The binder covers a surface of ArsR, a DNA-binding transcriptional repressor from Methanocella, where helices lie beside strands joined by a short loop. Nonpolar and aromatic side chains share this patch with polar and charged ones.

The target sequence is: MNEQCINPYPLTKEVSEALDLIKAKDSKAVADVFHAIADPARVKIIEALGHRELCVCVLVELTGLQYSALSYHLKQLKDAGLIASKKEGTYLIYKLTSKGRSFQKLILRYDGGA

The starting design, an 87-residue minibinder, is: GKEAVKRRMRHILDFLREMVKKLENGEVLSEADKKRVEEYIEEAERLKRENADIDDEEMEDAYFKYGYFHHMIRKLRREQAEEAARN

In silico complex, binder last:
Amino acid sequence: MNEQCINPYPLTKEVSEALDLIKAKDSKAVADVFHAIADPARVKIIEALGHRELCVCVLVELTGLQYSALSYHLKQLKDAGLIASKKEGTYLIYKLTSKGRSFQKLILRYDGGA
Amino acid sequence: GKEAVKRRMRHILDFLREMVKKLENGEVLSEADKKRVEEYIEEAERLKRENADIDDEEMEDAYFKYGYFHHMIRKLRREQAEEAARN
């Protein structure tokens, strides 16, 4: 008796090759980025940083978060490569990375589509 | 050296953290505490200006903590003054 997975449509060479590539790749990096932005505070931070780079005091007022929660969220975004920090004079400034800007545009597209 | 700056910053930040705790608990800072807050803020600003070349993770965390605690002290004291004016 022969048991097989039968697709009702034949796979073209192009589709079959694409599926092979998908099967072989590790999607963890992409999934980790989506996980890092899956929080209302982190979405708000990314969207705000799309307007300009911001200091800690602005992010505190924006989020209303206690120290440990704000630090945690910023670390999650930074570890995912979505934001970066820099010292500018005596201030610590946060900004989007190029990856972070790509996801900020996605956030705007979702909200703008409503 | 760099380690002495970091130690001094930690000391200042520990004090500012305690002032935030007092304010969050509804305490009004004593005149001595208010004066020390002002002195420590000025000293922290000076340490940051004079040591901008220190660019490690501990110093970056100190900048974050300072920004948070300084902002919270200003905010909580403002809220206390506004409440007192209503009474």
């Amino acid at each position: 008796m022969n048991e097989q997975c039968i697709n009702p449509y034949p796979l073209t060479k192009e589709v079959s090759e694409a599926l092979d590539l998908i099967k072989a790749k590790d999607s963890k990096a992409v999934a980790d980025v989506f996980h890092a932005i899956a929080d209302p505070a982190r979405v708000k931070i990314i969207e705000a940083l799309g307007h300009r780079e911001l200091c800690v005091c602005v992010l505190v007022e924006l989020t209303g978060l206690q120290y440990s929660a704000l630090s945690y969220h910023l670390k999650q975004l930074k570890d995912a490569g979505l934001i970066a920090s820099k010292k500018e004079g005596t201030y610590l400034i946060y900004k989007l990375t190029s990856k972070g800007r790509s996801f900020q545009k996605l956030i705007l597209r979702y909200d703008g589509g409503a | 050296g760099k380690e002495a700056v970091k130690r001094r910053m930690r000391h200042i930040l520990d004090f500012l953290r305690e002032m935030v705790k007092k304010l969050e608990n509804g305490e009004v800072l004593s005149e001595a505490d208010k004066k020390r807050v002002e002195e420590y803020i000025e000293e922290a600003e000076r340490l940051k200006r004079e040591n901008a070349d220190i660019d490690d993770e501990e110093m970056e965390d100190a900048y974050f903590k300072y920004g948070y605690f300084h902002h919270m002290i200003r905010k909580l004291r403002r809220e206390q003054a506004e409440e007192a004016a209503r009474n």

All structures and binding effects described here are computed, and none has been measured. At the start, the binder's third helix lies across the target's V56, V60, Y67 and L70, while its second helix and the following loop meet the target's T90 and K87. Each mutant is made from, and compared with, the best design so far, called the working design. Target residues are always identified as such, and all others belong to the binder.

Problem: Comment on whether A52F with H71Q favours or disfavours predicted binding.

Solution: The pair is predicted to disfavour binding strongly and is dropped. Beforehand, the backbone of loop residue A52 hydrogen-bonds to target K87, while H71 in the third helix rests on target C57, V60 and E61 and hydrogen-bonds to that glutamate. The mutant cannot be placed reliably on the target, so its contacts are unknown and neither edit can be singled out.

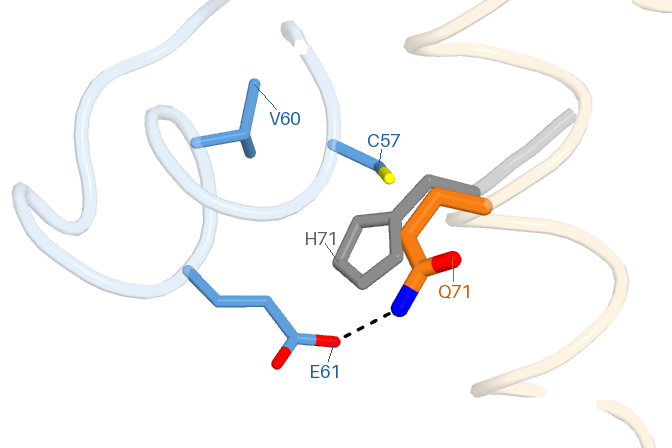
H71Q is shown with target C57, V60 and E61, the old side chain in gray, the new in orange and the target's residues in blue. These views use one predicted model apiece and draw its polar contacts as dashes; only those that persist from model to model count as bonds in the text.

Problem: Does K48M reduce the binder's predicted affinity?

Solution: No, predicted affinity increases, and K48M enters the working design. In the second helix, lysine touches target T90 and hydrogen-bonds to its backbone. Methionine keeps only the packing, and nearby E45 also trades its bond to that threonine for packing, while F64 gains contact with target L92. An uncharged, flexible side chain may fit this loop better.

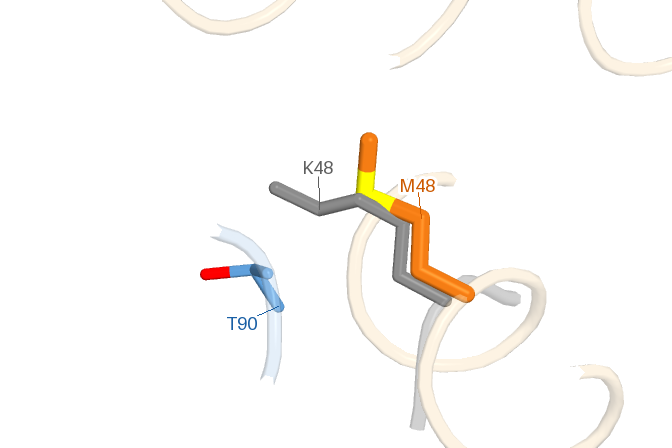
K48M is shown beside target T90.

Problem: Evaluate Y68F: is the predicted binder better, worse or equivalent?

Solution: Equivalent in the prediction, so the working design stands. This third-helix ring loses its hydrogen bond to the backbone of target Y67, stays against target V60, Q66 and Y67, and adds target L70. F69 also meets target Y67. The extra packing plausibly offsets the lost bond.

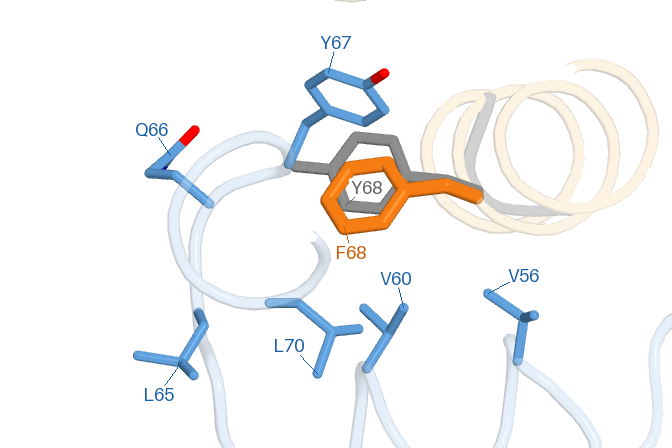
Y68F is shown among target V56, V60, L65, Q66, Y67 and L70.

Problem: Does the mutant carrying A52P and Y63R enhance modelled binding?

Solution: No, it sharply reduces modelled binding and is discarded. Proline preserves the loop's backbone bond to target K87. In the third helix, Y63 lies against target K87 and T90, whereas arginine keeps only the lysine contact, bringing positive charges together. I54 also loses its backbone bond to target K87, and F64 leaves target L92. Repulsion is a plausible cause, though proline's rigidity could contribute.

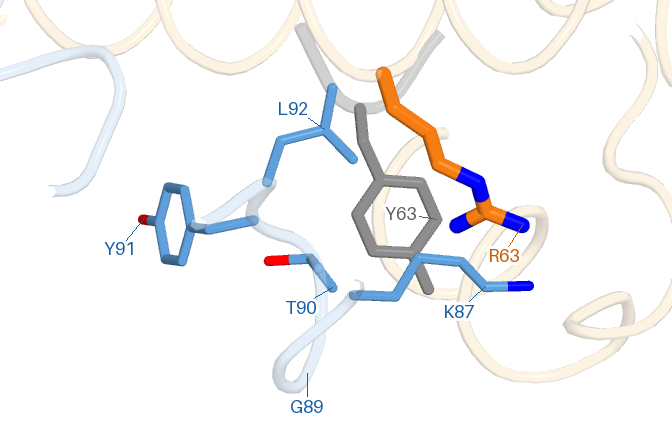
Y63R is shown with target K87, G89, T90, Y91 and L92.

Problem: Is the mutant with R49N and K65F expected to be a stronger binder?

Solution: No, it is expected to be much weaker, and neither edit stays. R49 in the second helix leans on target T90, which the shorter asparagine only grazes. Position 65 in the third helix still touches target Y67, but the binder's K75 loses its salt bridge to target E61. These losses may outweigh a new contact between Y66 and target T90.

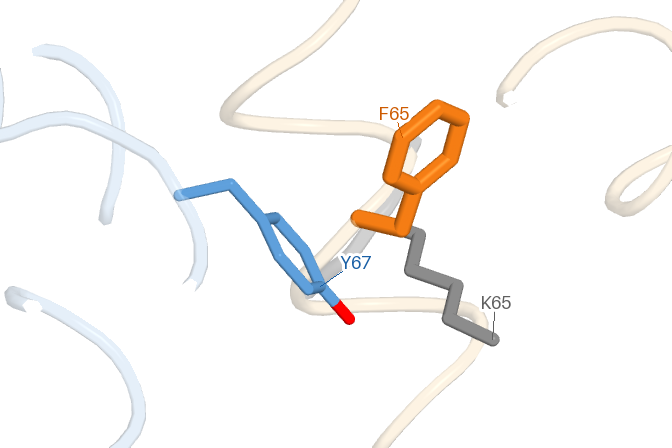
K65F is shown beside target Y67.

Problem: Comment on whether Y63S favours or disfavours predicted binding.

Solution: It disfavours predicted binding, so tyrosine remains. Serine touches target L92 but gives up the ring's contacts with target K87 and T90, and A52 loses its backbone bond to target K87. Since serine adds no charge, the result suggests that the large ring itself is useful.

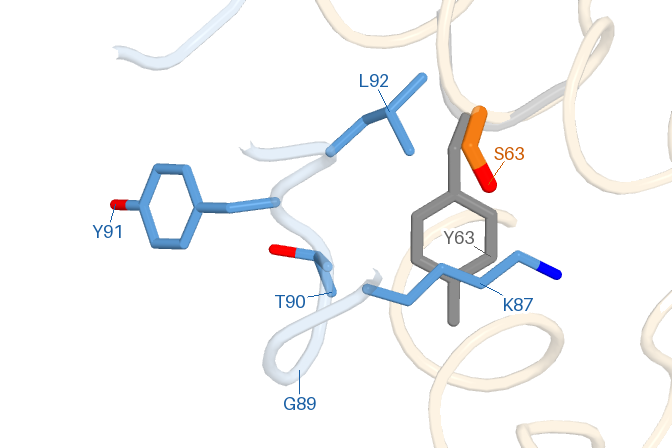
Y63S is shown with target K87, G89, T90, Y91 and L92.

Problem: Do G67N and Y68F together reduce computed affinity?

Solution: No, computed affinity rises, and both join the working design. G67 in the third helix only brushes target V56. Asparagine settles against target V56 and Y91 and hydrogen-bonds to the backbone of target T90. F68 gives up tyrosine's hydrogen bond but adds target V56 and L70, and F69 meets target Y67. Because Y68F alone is neutral, asparagine seems to contribute here, perhaps jointly with the ring.

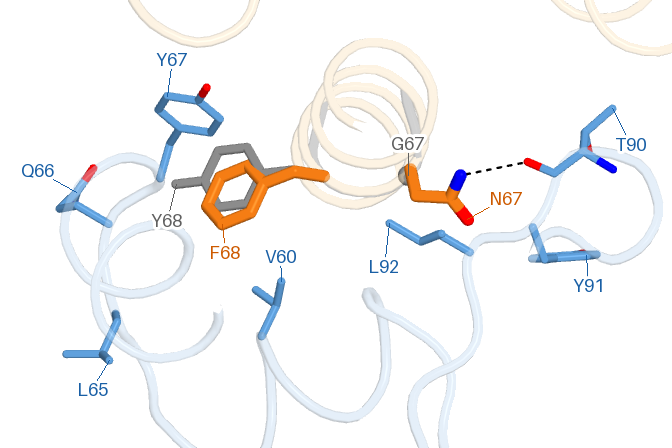
G67N and Y68F are shown with target V60, L65, Q66, Y67, T90, Y91 and L92.

Problem: Evaluate E24K with R49Q: is predicted binding better, worse or equivalent?

Solution: It is predicted to be equivalent, and neither edit is kept. In the first helix, K24 turns a glancing contact with target Q66 into a hydrogen bond, while Q49 rests on target T90 as arginine does. D61 bonds to target Y67 and Y63 reaches target L92, yet these additions bring no evident benefit.

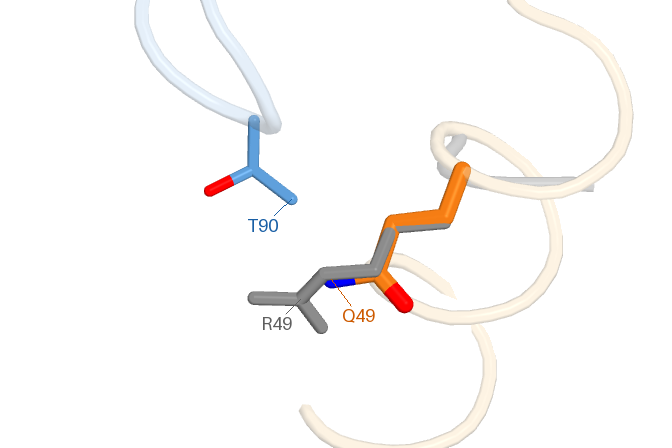
R49Q is shown beside target T90.

Problem: Does the mutant carrying Y63R and K65R enhance modelled binding?

Solution: No, it reduces modelled binding and is set aside. R65 keeps lysine's contact with target Y67, but R63 again leaves target T90 and sits near the positive charge of target K87. F68 loses target V56, and F69 loses target Y67. New polar contacts, including a salt bridge from D55 to target K87, apparently fail to compensate.

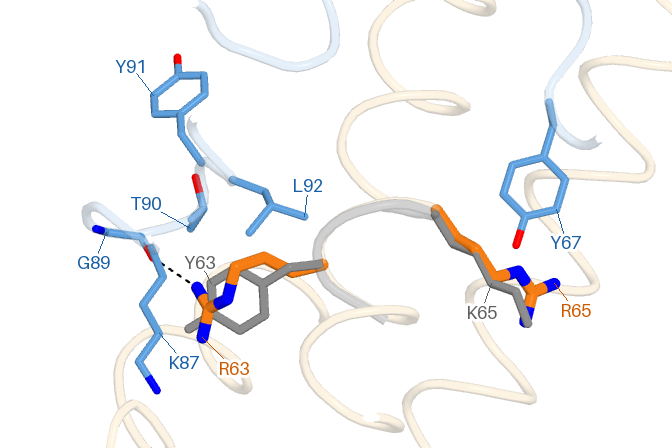
Y63R and K65R are shown with target Y67, K87, G89, T90, Y91 and L92.

Problem: Is the mutant with R10E and R17E expected to be a stronger binder?

Solution: Yes, it is predicted to be stronger, and both edits are carried forward. Neither first-helix glutamate touches the target steadily, and of the old arginines only R17 skims target Y67. Elsewhere, E57 gains a salt bridge to target K75. A more negative binder may suit the lysines on this target surface, although direct contacts explain little.

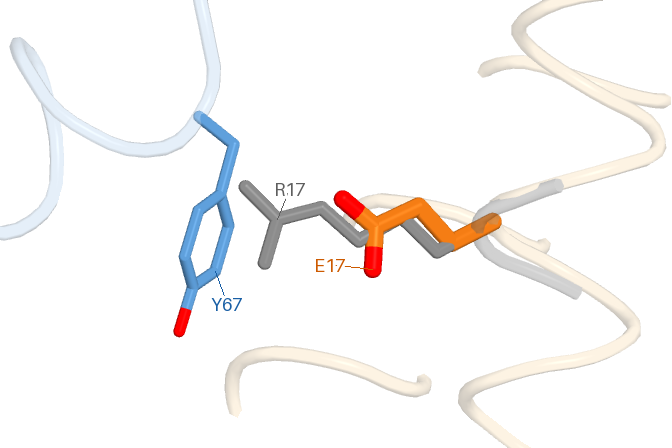
R17E is shown with target Y67.

Problem: Comment on whether K65V with F68L favours or disfavours predicted binding.

Solution: The pair heavily disfavours predicted binding and is dropped. Valine still touches target Y67, but leucine retains only target V60 and Y67, losing the ring's reach to target V56, Q66 and L70. F69 also leaves target Y67, while E17 and E24 gain contacts. Lost aromatic packing is a likely cause, though valine's poor fit to helices may also matter.

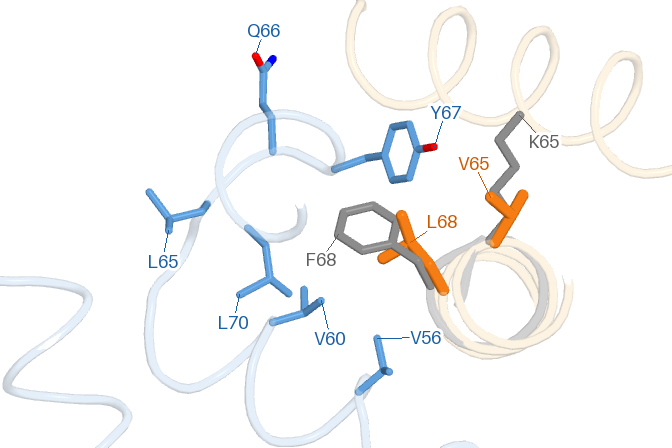
K65V and F68L are shown among target V56, V60, L65, Q66, Y67 and L70.

Problem: Do K35A and A52E reduce computed affinity?

Solution: No, computed affinity seems steady, and the working design is unchanged. Position 35 in the second helix has no lasting target contact either way. E52 keeps alanine's bond to target K87, presumably because that bond uses the backbone. A new salt bridge from D55 to the same lysine brings no clear gain.

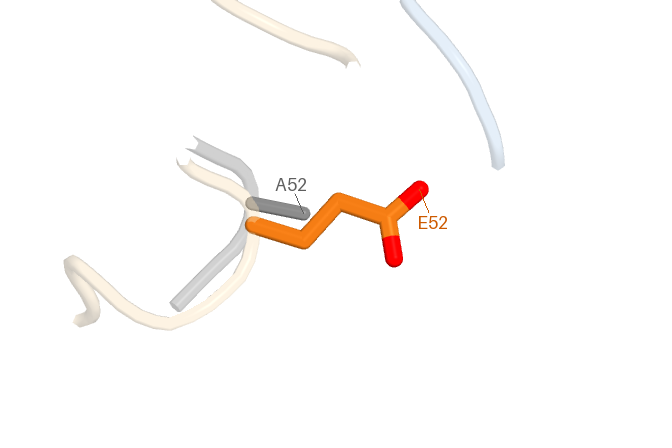
A52E is shown with no target residue close enough to draw.

Problem: Evaluate K35A alone: is the predicted binder better, worse or equivalent?

Solution: Equivalent in the prediction, so lysine stays. Neither side chain engages the target steadily, which may explain the indifference. Removing a positive charge does not automatically help.

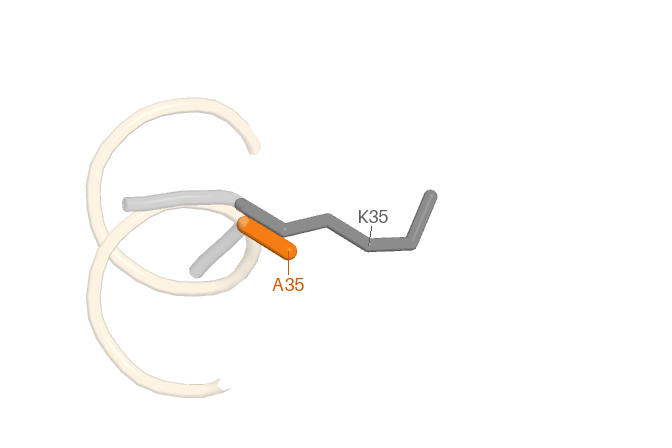
K35A is shown with no target residue within drawing range.

Problem: Does the D53E mutant enhance modelled binding?

Solution: No, modelled binding is essentially unaltered, and aspartate is retained. Although its loop neighbours bond to target K87, position 53 makes no stable contact with either acid in place. The edit preserves the charge and adds only a little length.

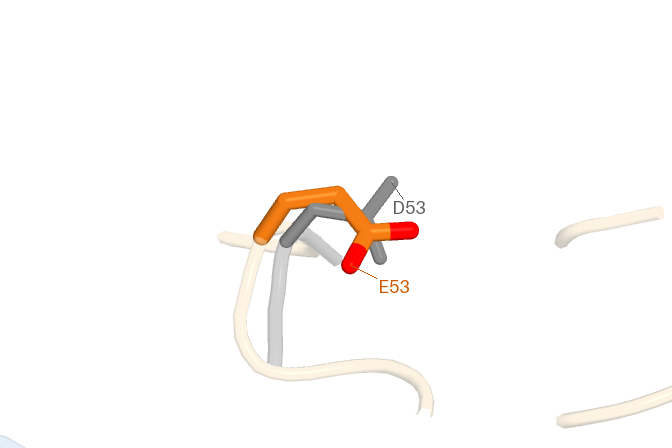
D53E is shown with no target residue near enough to appear.

Problem: Is the G1S mutant expected to be a stronger binder?

Solution: No, it is expected to bind about as well and is not adopted. Both residues sit at the chain's tip without persistent target contact, so the added hydroxyl probably has little to offer.

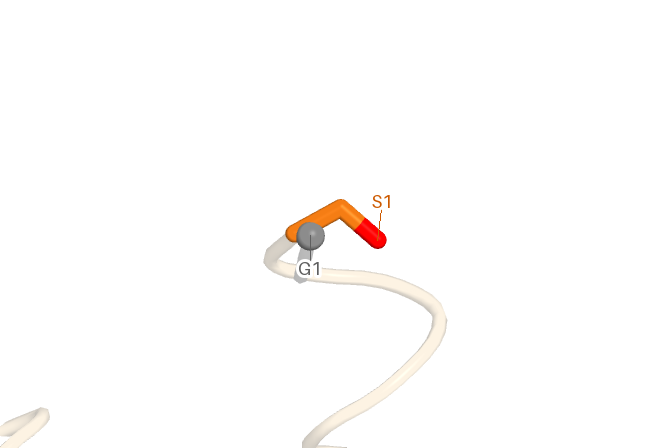
G1S is shown with no target residue close enough to include.

Problem: Comment on whether K65L favours or disfavours predicted binding.

Solution: It is predicted to do neither, so K65 remains. Leucine lies against target Y67 as lysine does, and E17 gains packing and a hydrogen bond with that tyrosine. The positive charge at position 65 appears dispensable.

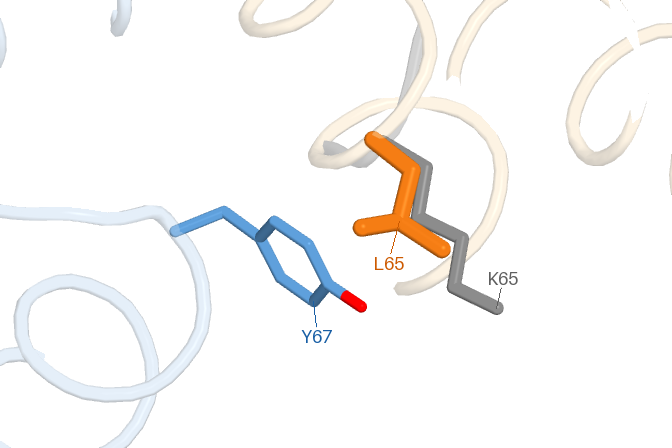
K65L is shown beside target Y67.

Problem: Does N67G reduce computed affinity?

Solution: No, computed affinity holds roughly steady, and the working design keeps asparagine. Glycine loses the packing against target Y91 and the backbone bond to target T90, and scarcely reaches target V56. The contacts do not explain why this costs so little. The earlier gain from G67N with Y68F therefore cannot be assigned to asparagine alone, especially as the first helix has since changed.

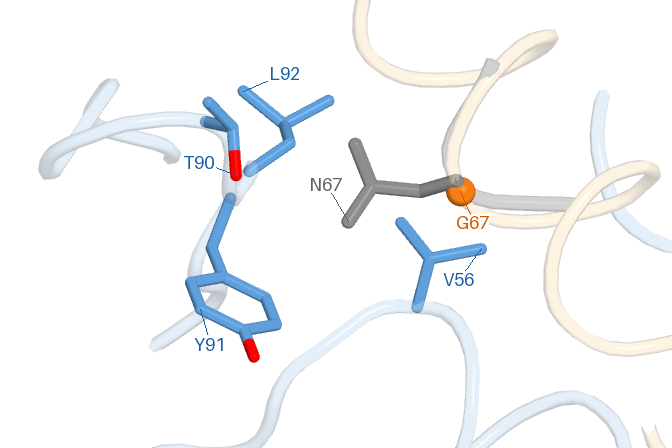
N67G is shown with target V56, T90, Y91 and L92.

The best design overall carries R10E, R17E, K48M, G67N and Y68F. It is predicted to bind far better than the starting design, and its interface is modelled with confidence.

Its sequence is: GKEAVKRRMEHILDFLEEMVKKLENGEVLSEADKKRVEEYIEEAERLMRENADIDDEEMEDAYFKYNFFHHMIRKLRREQAEEAARN

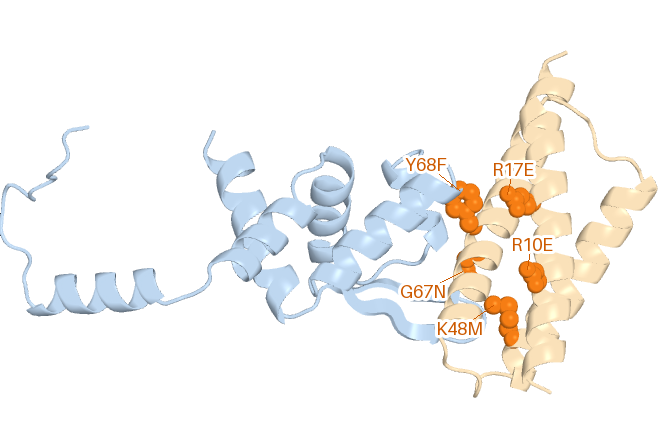
The whole final complex shows the target in pale blue, the binder in pale orange and the side chains that differ from the start as orange spheres.

For this target, the predictions favour an aromatic face on the binder's third helix. F64 and F68 cover the patch around target V56, Y67 and L70, while Y63 lies against target K87 and T90. Methionine is preferred to lysine at position 48, beside target T90. Position 65 accepts lysine or leucine, and position 67 asparagine or glycine.

Polar contacts surround this core, though their individual worth is untested. The backbones of A52 and I54 bond to target K87, E57 and E60 pair with target K75 and K78 respectively, and the binder's H71 and K75 engage target E61. Glutamates at positions 10 and 17 are favoured as a pair, even without steady contact.

The predictions argue against serine at position 63 and, from paired edits only, against arginine there or leucine at position 68. They also disfavour A52F with H71Q, and R49N with K65F. Overall, they favour preserving broad aromatic packing, while an extra hydrogen bond or salt bridge often brings no predicted gain.